# Reshaping a nanobody surface against bS6c

The target is bS6c from Phaeocystis, a protein of the small subunit of the chloroplast ribosome; the chain shown may be only one domain of it. Every structure and every binding effect described here was computed, not measured in a laboratory, so whether any of these designs truly binds is unknown.

Target sequence: MRKELELYEIILLLDPNLIDNEVNNKIEFYQEFLMGKGSKVMVQNQGRKGLSYAIKKFEAANFIQIVFLGNGKLINLLNSTIRRDERVLRHIVTKLNKTF

The site combines two kinds of surface. Its strands present a largely nonpolar patch, L7, M42, V43, V67, F68 and L69, interrupted by the polar or charged residues E9, K40, Q44 and Q65. Beside it, loops contribute L96, K98 and the aromatic F100.

The binder is a nanobody, a single antibody domain that usually grips its target through three loops, CDR1, CDR2 and CDR3, carried on a framework. Residues are numbered sequentially along each chain as shown.

Starting binder sequence: QVQLQESGGGLVMTGGSLRLSCAVSGRTDSTILMAWFRQAPGKEREFVSGMIAASTFTYSADSVKDRFTISRDKTKNTVYLQMNSLKPEDTAVYYCAADETANLDYSRYKENYDYWGQGTQVTVSS

Computed backbone of the complex, before any changes:
């Protein structure tokens, strides 16, 4: 038995030195990771943007927005996977309200 | 049950702008996606623009992505479609839609949407 799934948003800030193909490969990796765990997922590449302050000495990042259905178990697994990914400079996870 | 009511349609010249509104009422606790679809005479209802209601995540059909913008006003329970640089091929009845089942994989498909408004006519003239 599992709890009802919740809506989450994650913003990934990827290494700004990745070329477009590498960014797309990273997007595909996380999309397939979530879908492989039974999640429903939407992904949007927000492009390369400057940062208000440096992160790991980078002053820009590739911004990826992912919205998916999950639970605490999936969030923990995703966080662990992201922490091992040296190309992800930072990630921000937000639980979204389902309702208007 | 979610109730949707579109407004703001009308006649506009090519190159003009129009903002459609969709008033959302009733029970919305299962709604994740909001979208606009349109149907021209003799054609299938087609996806125009959509959003995740609780997020800044929006998505649009390629034919309108540089010209149309979906947004919402949480304080008025209203979804908008700002249409700029209108063309005669944008002439259609525009429908607001909301989902119930959270099938994110099918966000652009009309079959994913459970609730529909009555539609508002947009006519773009030369």
């Amino acid at each position: 038995m599992r709890k009802e799934l919740e809506l989450y948003e994650i913003i990934l800030l990827l290494d700004p030195n990745l070329i477009d193909n590498e960014v797309n490969n990273k997007i595909e990796f996380y999309q397939e990771f979530l879908m492989g765990k039974g999640s429903k997922v939407m992904v949007q590449n927000q492009g390369r943007k400057g940062l208000s302050y440096a992160i790991k000495k980078f002053e820009a990042a590739n911004f990826i927005q992912i919205v998916f259905l999950g639970n605490g178990k999936l969030i923990n697994l995703l966080n662990s996977t992201i922490r091992r990914d040296e190309r992800v400079l930072r990630h921000i996870v937000t639980k979204l309200n389902k309702t208007f | 049950q979610v109730q949707l009511q579109e407004s703001g349609g009308g006649l506009v010249m090519t190159g003009g702008s129009l903002r459609l509104s969709c008033a959302v009422s009733g029970r919305t606790d299962s709604t994740i996606l909001m979208a606009w679809f349109r149907q021209a005479p003799g054609k299938e209802r087609e996806f125009v623009s959509g959003m995740i209601a609780a997020s800044t995540f929006t998505y649009s059909a390629d034919s309108v992505k540089d010209r149309f913008t979906i947004s919402r006003d949480k304080t008025k329970n209203t979804v908008y479609l700002q249409m700029n640089s209108l063309k005669p091929e944008d002439t259609a009845v525009y429908y607001c839609a909301a989902d119930e089942t959270a099938n994110l994989d099918y966000s652009r498909y009309k079959e994913n949407y459970d609730y529909w408004g009555q539609g508002t006519q947009v006519t773009v003239s030369s």

In the starting model, CDR1 and nearby framework residues lay against F100. CDR2 spanned the strands, with F57 in the middle of the patch, and CDR3 placed L104 on the nonpolar surface and D105 beside K40. Each variant below was built on the parent sequence, meaning the best design up to that point.

## M34->V

The binder's M34, in CDR1, packed against the target's F100. The change to valine kept a nonpolar side chain but made it smaller.

All told, the M34->V variant was predicted to bind the target more strongly, and it became the new parent sequence. V34 still packed against F100, while I52 in CDR2 lost its contact with M42. The contacts alone do not explain the gain; perhaps the smaller side chain simply fitted better beside the aromatic ring.

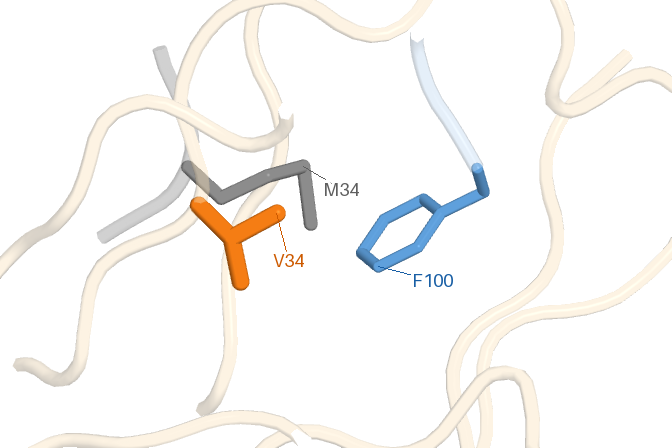
M34->V beside the target's F100, with the old side chain in gray, the new one in orange and the target residue in blue. Here and below, any dashes link polar atoms that lie close in one sampled model; the text counts only contacts that most of the models share.

## S55->T, F57->Y and Y59->L

All three changes fell in CDR2. S55 hydrogen-bonded to E9 and Q65 and touched L96. F57 lay across M42, V43, Q44, Q65 and V67, and Y59 packed on M42.

Against the parent sequence, S55->T with F57->Y and Y59->L was predicted to leave a much poorer binder, so the parent was kept. The model could not place this variant reliably on the target, and its new contacts cannot be read. One possible cause is the hydroxyl that tyrosine added at position 57, a polar group in a mostly nonpolar setting, but the three effects cannot be separated.

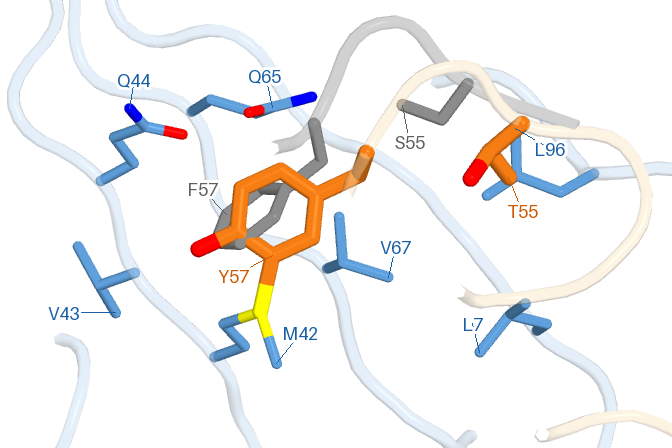
S55->T and F57->Y, drawn with the target's L7, M42, V43, Q44, Q65, V67 and L96.

## T28->Q

T28, in CDR1, made only slight contact with the target's T99 and F100. Glutamine is longer and still polar.

The sequence containing T28->Q was modelled as binding the target with essentially unchanged tightness, and the parent sequence stayed in place. Q28 now packed against F100, a fuller contact than threonine had made. That it brought no predicted benefit suggests that contact from a polar chain was worth little here.

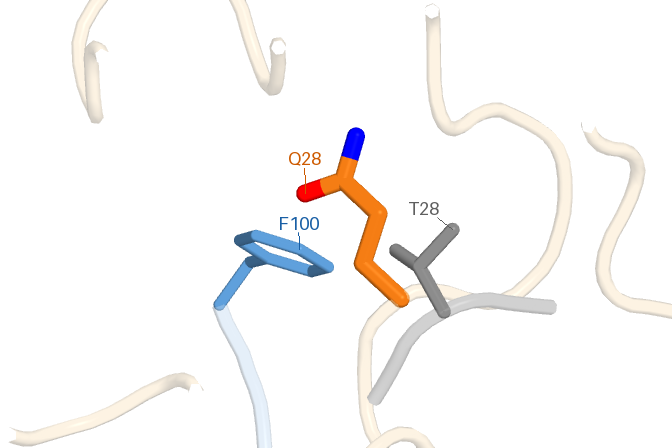
T28->Q near the target's F100.

## S55->V, F57->N and A102->P

Two CDR2 positions changed again, along with one in CDR3. S55 held hydrogen bonds to E9 and Q65 and touched L96; F57 covered the central patch; A102 only grazed L69.

All told, the variant with S55->V, F57->N and A102->P was predicted to bind the target much more weakly, and it was not carried forward. No trustworthy placement emerged, so the new side chains cannot be assigned contacts. Valine's side chain cannot hydrogen-bond to E9 or Q65, which may have contributed, though the share owed to each change is unknown.

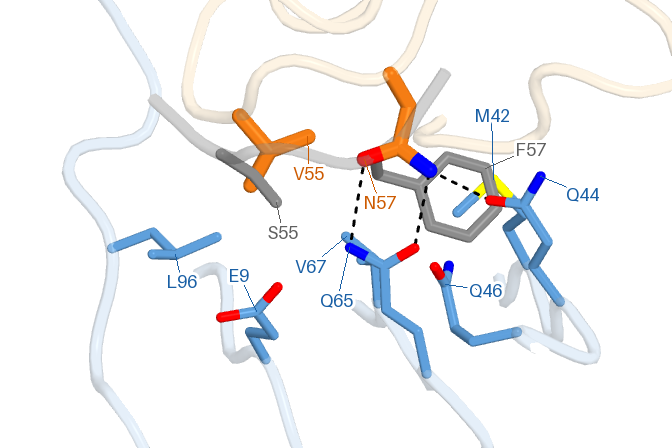
S55->V and F57->N, drawn with the target's E9, M42, Q44, Q46, Q65, V67 and L96.

## I52->Y

I52, in CDR2, packed against the target's V67. The change to tyrosine replaced a compact nonpolar side chain with a larger aromatic one bearing a hydroxyl.

Against the parent sequence, I52->Y was predicted to leave a much poorer binder, and the parent was retained. This was a lone change, so the predicted loss belongs to it. The binding arrangement itself became uncertain in the model, leaving no dependable contacts for Y52. The likeliest reason is tyrosine's greater bulk.

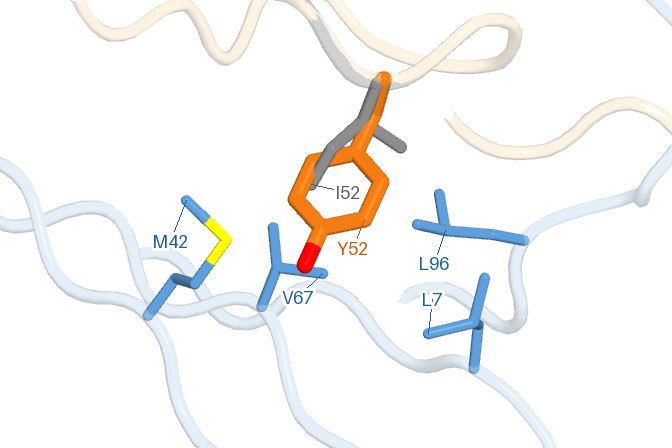
I52->Y, drawn with the target's L7, M42, V67 and L96.

## S55->I, F57->L and L104->Y

This variant altered two CDR2 residues and one in CDR3. S55 hydrogen-bonded to E9 and Q65 and touched L96, and F57 spanned the strand patch. L104 packed against K40, M42, V41 and V67.

The sequence containing S55->I, F57->L and L104->Y was modelled as binding the target much more loosely, so the parent sequence stood. Again the model gave no placement firm enough to interpret. Leucine at 57 kept the nonpolar character but lost the aromatic ring, which may have mattered; the combination does not show how much.

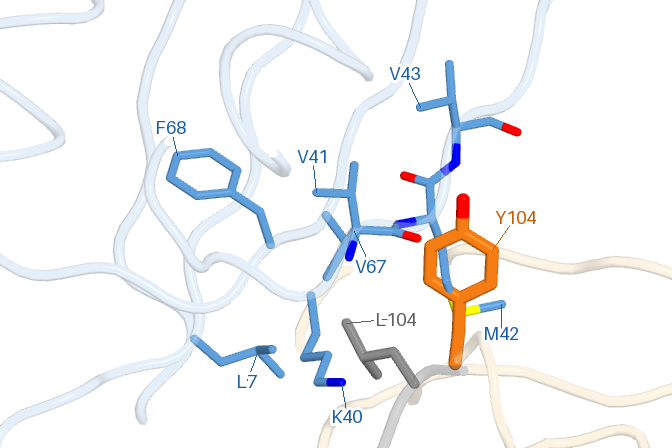
L104->Y, laid onto the earlier design's pose, with the target's L7, K40, V41, M42, V43, V67 and F68.

## D29->I, T31->P and Y59->R

Two changes were in CDR1 and one in CDR2. D29 lightly touched T99, T31 packed against F100, and Y59 packed on M42.

All told, the variant with D29->I, T31->P and Y59->R was predicted to bind the target more weakly, and the parent sequence was kept. I29 made no steady contact, while P31 stayed against F100. R59 only brushed M42 and V43. I52 regained M42, but V34 lost F100. A charged arginine is probably a poorer partner for nonpolar M42 than tyrosine, although the other two changes may also have contributed.

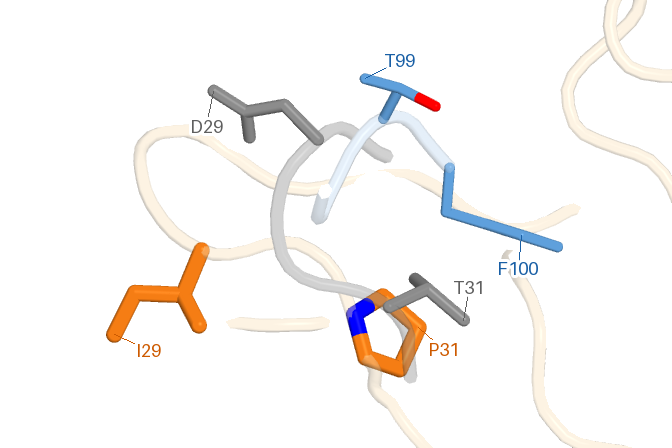
D29->I and T31->P near the target's T99 and F100.

## T28->W, V34->Y and Y59->F

T28 made slight contact with T99 and F100, V34 packed against F100, and Y59 packed on M42. All three received aromatic side chains, although position 59 already had one.

Against the parent sequence, T28->W with V34->Y and Y59->F was predicted to leave a poorer binder, and nothing was carried forward. Neither W28 nor Y34 held a steady contact with the target, whereas F59 kept M42. The framework residues V24 and V79 also lost F100, and L104 lost V41. Tyrosine's size at position 34 may have disturbed the F100 contacts, but W28 could equally have played a part.

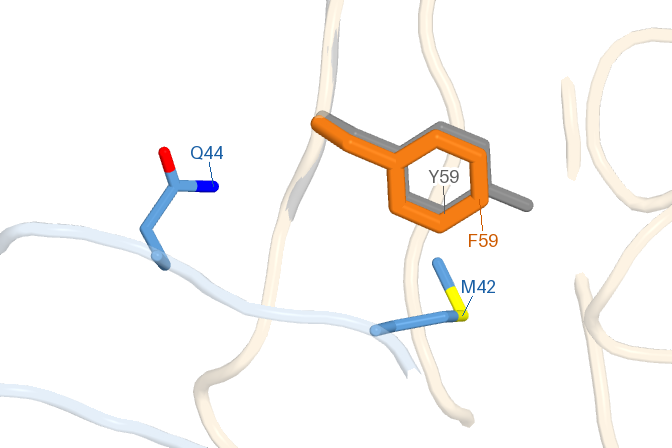
Y59->F, drawn with the target's M42 and Q44.

## F57->Y, L104->N and D105->E

F57 lay across the central patch from CDR2. In CDR3, L104 packed against K40, V41, M42 and V67, and D105 formed a salt bridge with K40.

The sequence containing F57->Y, L104->N and D105->E was modelled as binding the target much more loosely, and the parent sequence was unchanged. Its placement was too uncertain to yield contacts. Glutamate preserved the negative charge at 105, but asparagine put a polar group where leucine had met nonpolar residues. That is a plausible source of the loss, not an isolated one.

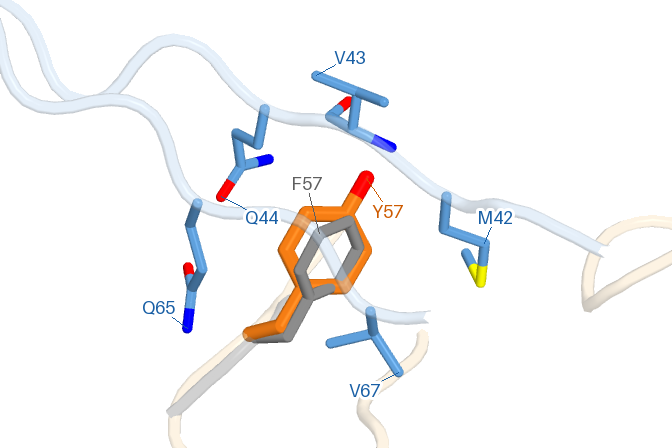
F57->Y, laid onto the earlier design's pose, with the target's M42, V43, Q44, Q65 and V67.

## D29->S, T101->N and S107->P

D29, in CDR1, lightly touched T99. T101, in CDR3, had no steady contact with the target, and S107, in the same loop, packed on M42.

All told, the variant with D29->S, T101->N and S107->P was predicted to bind the target more strongly, and all three changes entered the new parent sequence. S29 made slight contact with K98 and T99, and N101 still touched nothing steadily. P107 kept M42, I52 regained it, and L104 exchanged V41 for F68. Proline's less polar side chain may suit M42 better than serine's, but the gain cannot be credited to any one change.

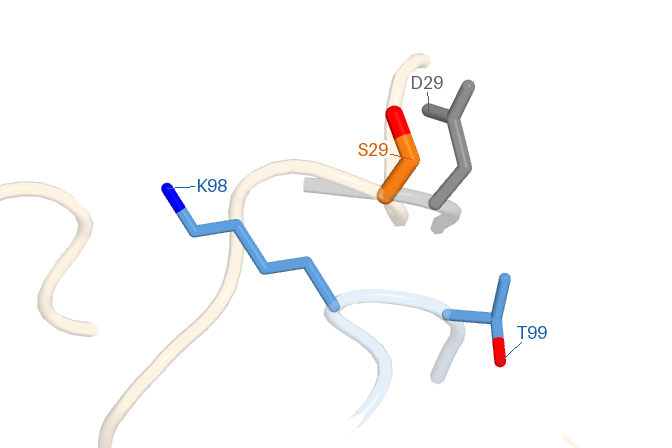
D29->S near the target's K98 and T99.

## S29->N, S55->T and L104->M

S29 lightly touched K98 and T99. S55 hydrogen-bonded to E9 and Q65, and L104 packed against K40, M42, V67 and F68.

Against the parent sequence, S29->N with S55->T and L104->M was predicted to leave a poorer binder, so the parent was kept. N29 grazed only T99. T55 had the same kind of hydroxyl as serine but only slight contacts, without the hydrogen bonds, and T56 lost its own bond to Q65. M104 packed on V41, M42, V67 and L69. D105 gained a salt bridge with K40, and A54 gained L96. Threonine's extra bulk may have cost the S55 hydrogen bonds.

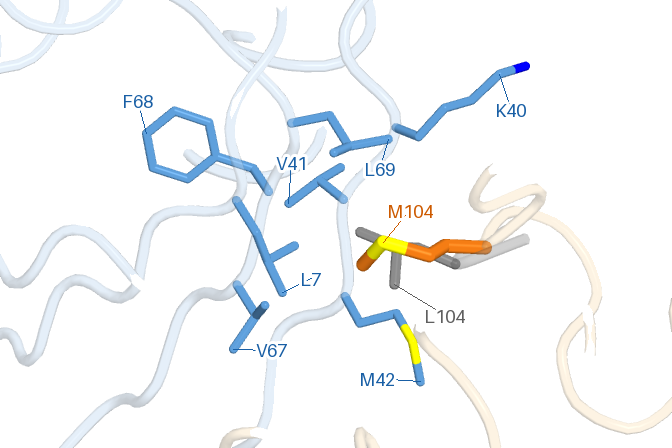
L104->M, drawn with the target's L7, K40, V41, M42, V67, F68 and L69.

## T31->I, I32->T and A54->G

In CDR1, T31 barely met K98, while I32 packed against it. In CDR2, A54 made slight contact with L96 and N97.

The sequence containing T31->I, I32->T and A54->G was modelled as binding the target more tightly, and it became the parent sequence with all three changes. I31 packed against F100, T32 moved to L7, and G54 still grazed L96. L104 gained L7 and V41, while T28 lost F100. Nonpolar isoleucine is a natural partner for aromatic F100, which may account for part of the gain; the variant does not isolate it.

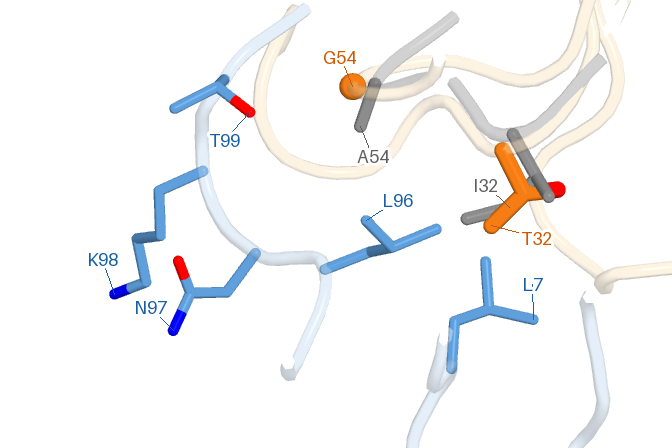
I32->T and A54->G, drawn with the target's L7, L96, N97, K98 and T99.

## P107->W

P107, in CDR3, packed on the target's M42. Tryptophan is also largely nonpolar, but far larger.

All told, the P107->W variant was predicted to bind the target much more weakly, and proline was retained. W107 still packed on M42, so the listed contact does not explain the drop. The size of the new side chain is the likeliest reason.

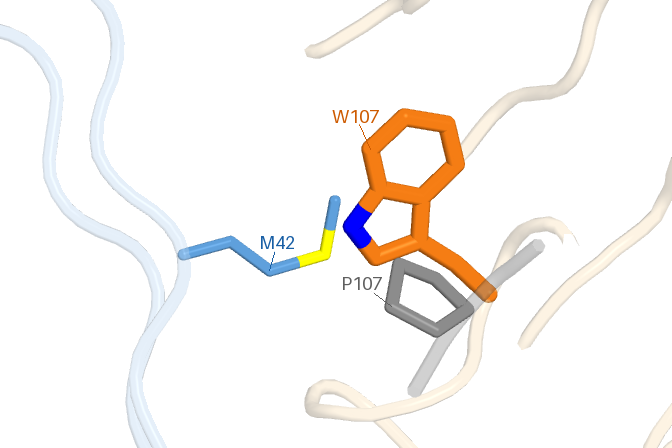
P107->W beside the target's M42.

## V34->Y, D99->S and N103->D

V34, in CDR1, packed against F100. In CDR3, D99 had no steady contact with the target, and N103 only grazed K40.

Against the parent sequence, V34->Y with D99->S and N103->D was predicted to leave a much poorer binder, and none of the changes was kept. Y34 lost F100, as did V24 and V79, and I52 lost M42. S99 remained out of contact. D103 still only grazed K40, despite their opposite charges. The lost F100 contacts again fit tyrosine being too large at 34, although the other changes cannot be excluded.

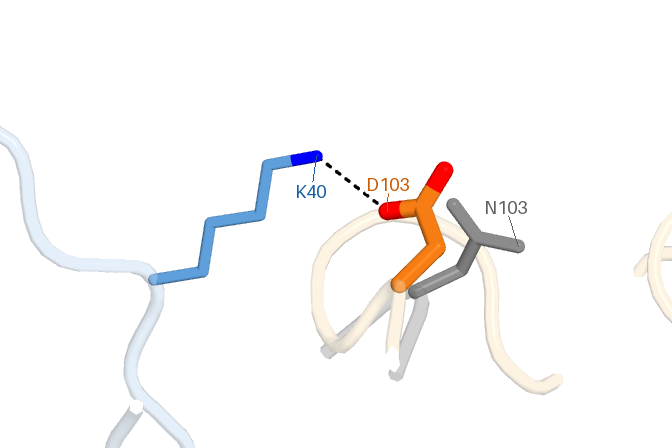
N103->D near the target's K40.

## V34->R, D105->Y and P107->F

V34 packed against F100 from CDR1. In CDR3, D105 packed on K40 and P107 on M42.

The sequence containing V34->R, D105->Y and P107->F was modelled as binding the target much more loosely, and the parent sequence remained. The binder could not be positioned with confidence, so the new contacts are unknown. Tyrosine removed the negative charge that had faced positively charged K40, one possible cause among the three changes.

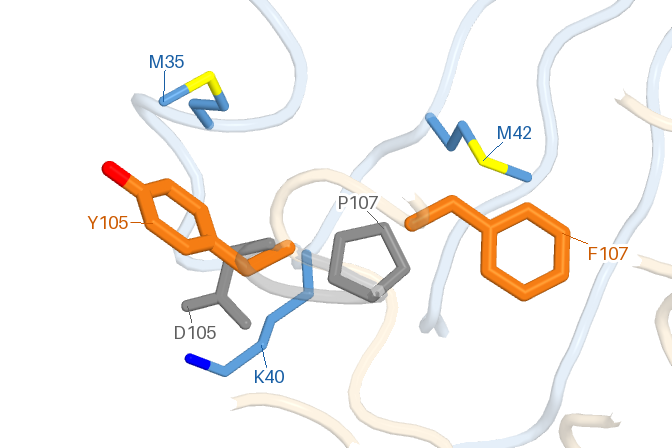
D105->Y and P107->F, drawn with the target's M35, K40 and M42.

## F57->Q

F57, in CDR2, packed against M42, V43, Q44, Q65 and V67. Here it alone was replaced, by a polar side chain with no ring.

All told, the F57->Q variant was predicted to bind the target much more weakly, and phenylalanine stayed. Q57 still packed on M42, Q44 and Q65, and gained a hydrogen bond to Q44, but it no longer met V43 or V67. L104 also lost L7. The new hydrogen bond apparently did not repay the lost nonpolar contact.

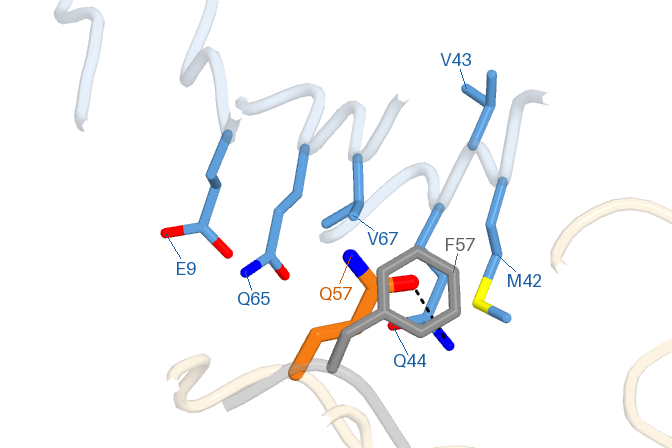
F57->Q, drawn with the target's E9, M42, V43, Q44, Q65 and V67.

## S55->G

S55, in CDR2, hydrogen-bonded to E9 and Q65 and packed against L96. Glycine removed its side chain altogether.

Against the parent sequence, S55->G was predicted to leave a much poorer binder, so serine was kept. G55 had no steady contact with the target. T28 regained F100, but I52 lost M42. With no other change present, the loss traces to position 55, most likely through the missing hydroxyl and its hydrogen bonds.

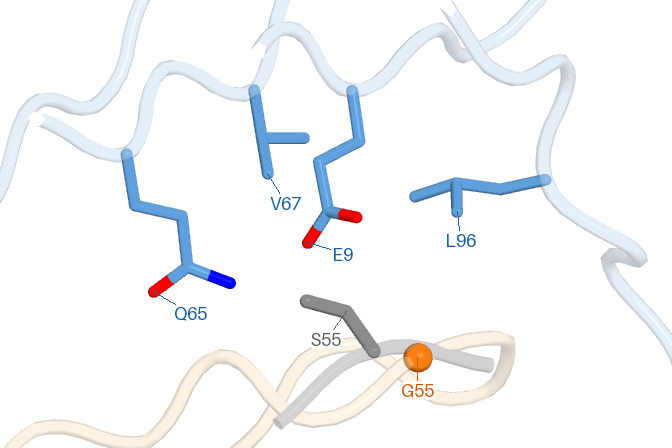
S55->G, drawn with the target's E9, Q65, V67 and L96.

## S55->A

The same serine, with its hydrogen bonds to E9 and Q65 and its contact with L96, was changed to alanine. This removed the hydroxyl but left a small side chain.

The sequence containing S55->A was modelled as binding the target much more loosely, and the parent sequence was unchanged. A55 still packed against L96, but both hydrogen bonds were gone. This points to the hydroxyl, rather than the contact with L96, as the valuable feature of serine.

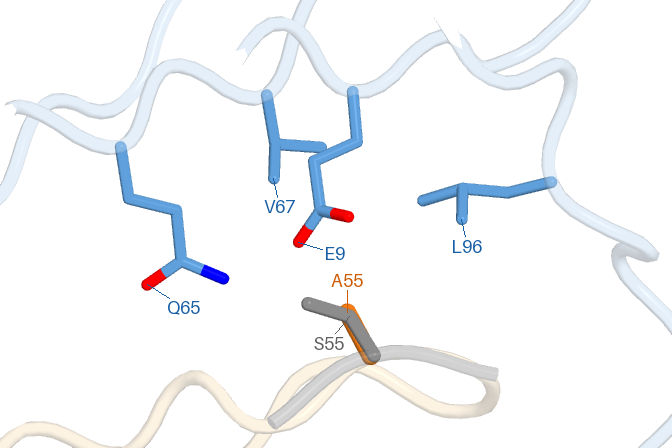
S55->A, drawn with the target's E9, Q65, V67 and L96.

## F57->Q, L104->M and D105->H

F57 covered the central patch. L104 packed against L7, K40, V41, M42, V67 and F68, and D105 packed on K40.

All told, the variant with F57->Q, L104->M and D105->H was predicted to bind the target much more weakly, and it was set aside. The model offered no reliable placement from which to read contacts. F57->Q had been predicted to be costly by itself, so it probably contributed here; the effects of the two CDR3 changes remain unresolved.

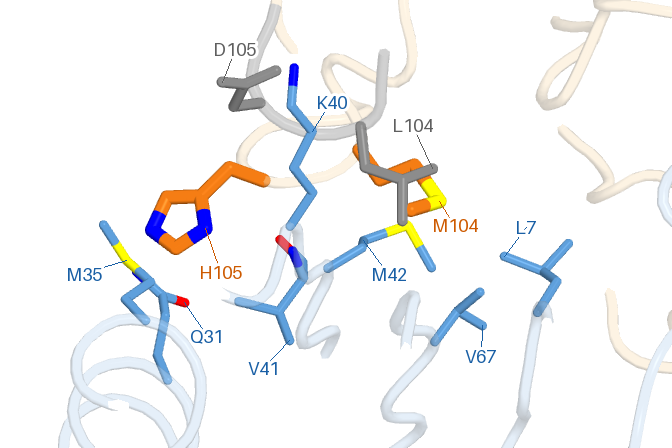
L104->M and D105->H, drawn with the target's L7, Q31, M35, K40, V41, M42 and V67.

## The resulting design

The best design was the parent sequence established by T31->I, I32->T and A54->G. It also carried M34->V, D29->S, T101->N and S107->P, and was predicted to bind much more strongly than the starting binder.

Final binder sequence: QVQLQESGGGLVMTGGSLRLSCAVSGRTSSITLVAWFRQAPGKEREFVSGMIAGSTFTYSADSVKDRFTISRDKTKNTVYLQMNSLKPEDTAVYYCAADENANLDYPRYKENYDYWGQGTQVTVSS

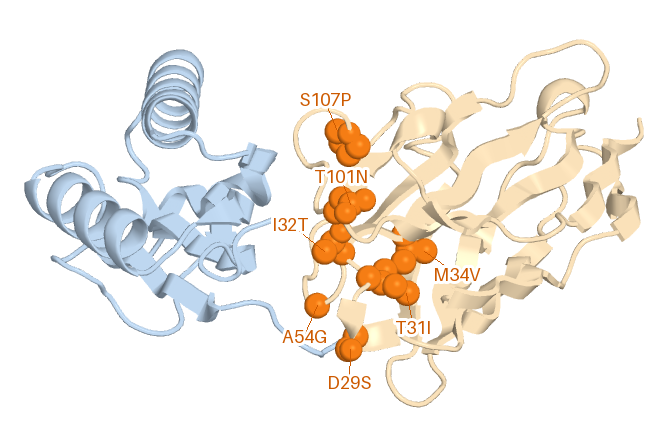
The whole final complex, with the target in pale blue, the binder in pale orange and the side chains that differ from the start as orange spheres.

## What this target wants from a binder

The predictions favor an aromatic, nonpolar side chain at the center of CDR2. F57 covered M42, V43 and V67 as well as Q44 and Q65, and glutamine alone in its place was predicted to be very costly. Tyrosine, asparagine and leucine appeared only in combinations that also fared much worse.

Beside it, position 55 favors serine. Removing its hydroxyl, with either alanine or glycine, was predicted to cost much of the binding, which fits the value of hydrogen bonds to E9 and Q65. Threonine, valine and isoleucine did no better in combinations. At position 52, isoleucine is preferred to bulky tyrosine.

Around F100, the predictions favor compact nonpolar side chains. Valine at 34 improved on methionine by itself, while tyrosine and arginine there came only with losing combinations. I31 also met F100 in the best design, but its own contribution was not isolated.

In CDR3, L104 suits the nonpolar patch and D105 suits the positive charge of K40. No replacement at either position belonged to an improved variant, though none was tested alone. Proline at 107 arrived with a gain shared among three changes; tryptophan there was predicted to be harmful even though it kept M42. Y59 is likewise best left in place, with the caution that its replacements were always tested in company.

The broad advice is to keep the center nonpolar, preserve the serine hydroxyl and the negative charge beside K40, and avoid bulk at positions 34, 52 and 107. An added contact is not enough by itself: Q28 gained one with F100 for no predicted benefit.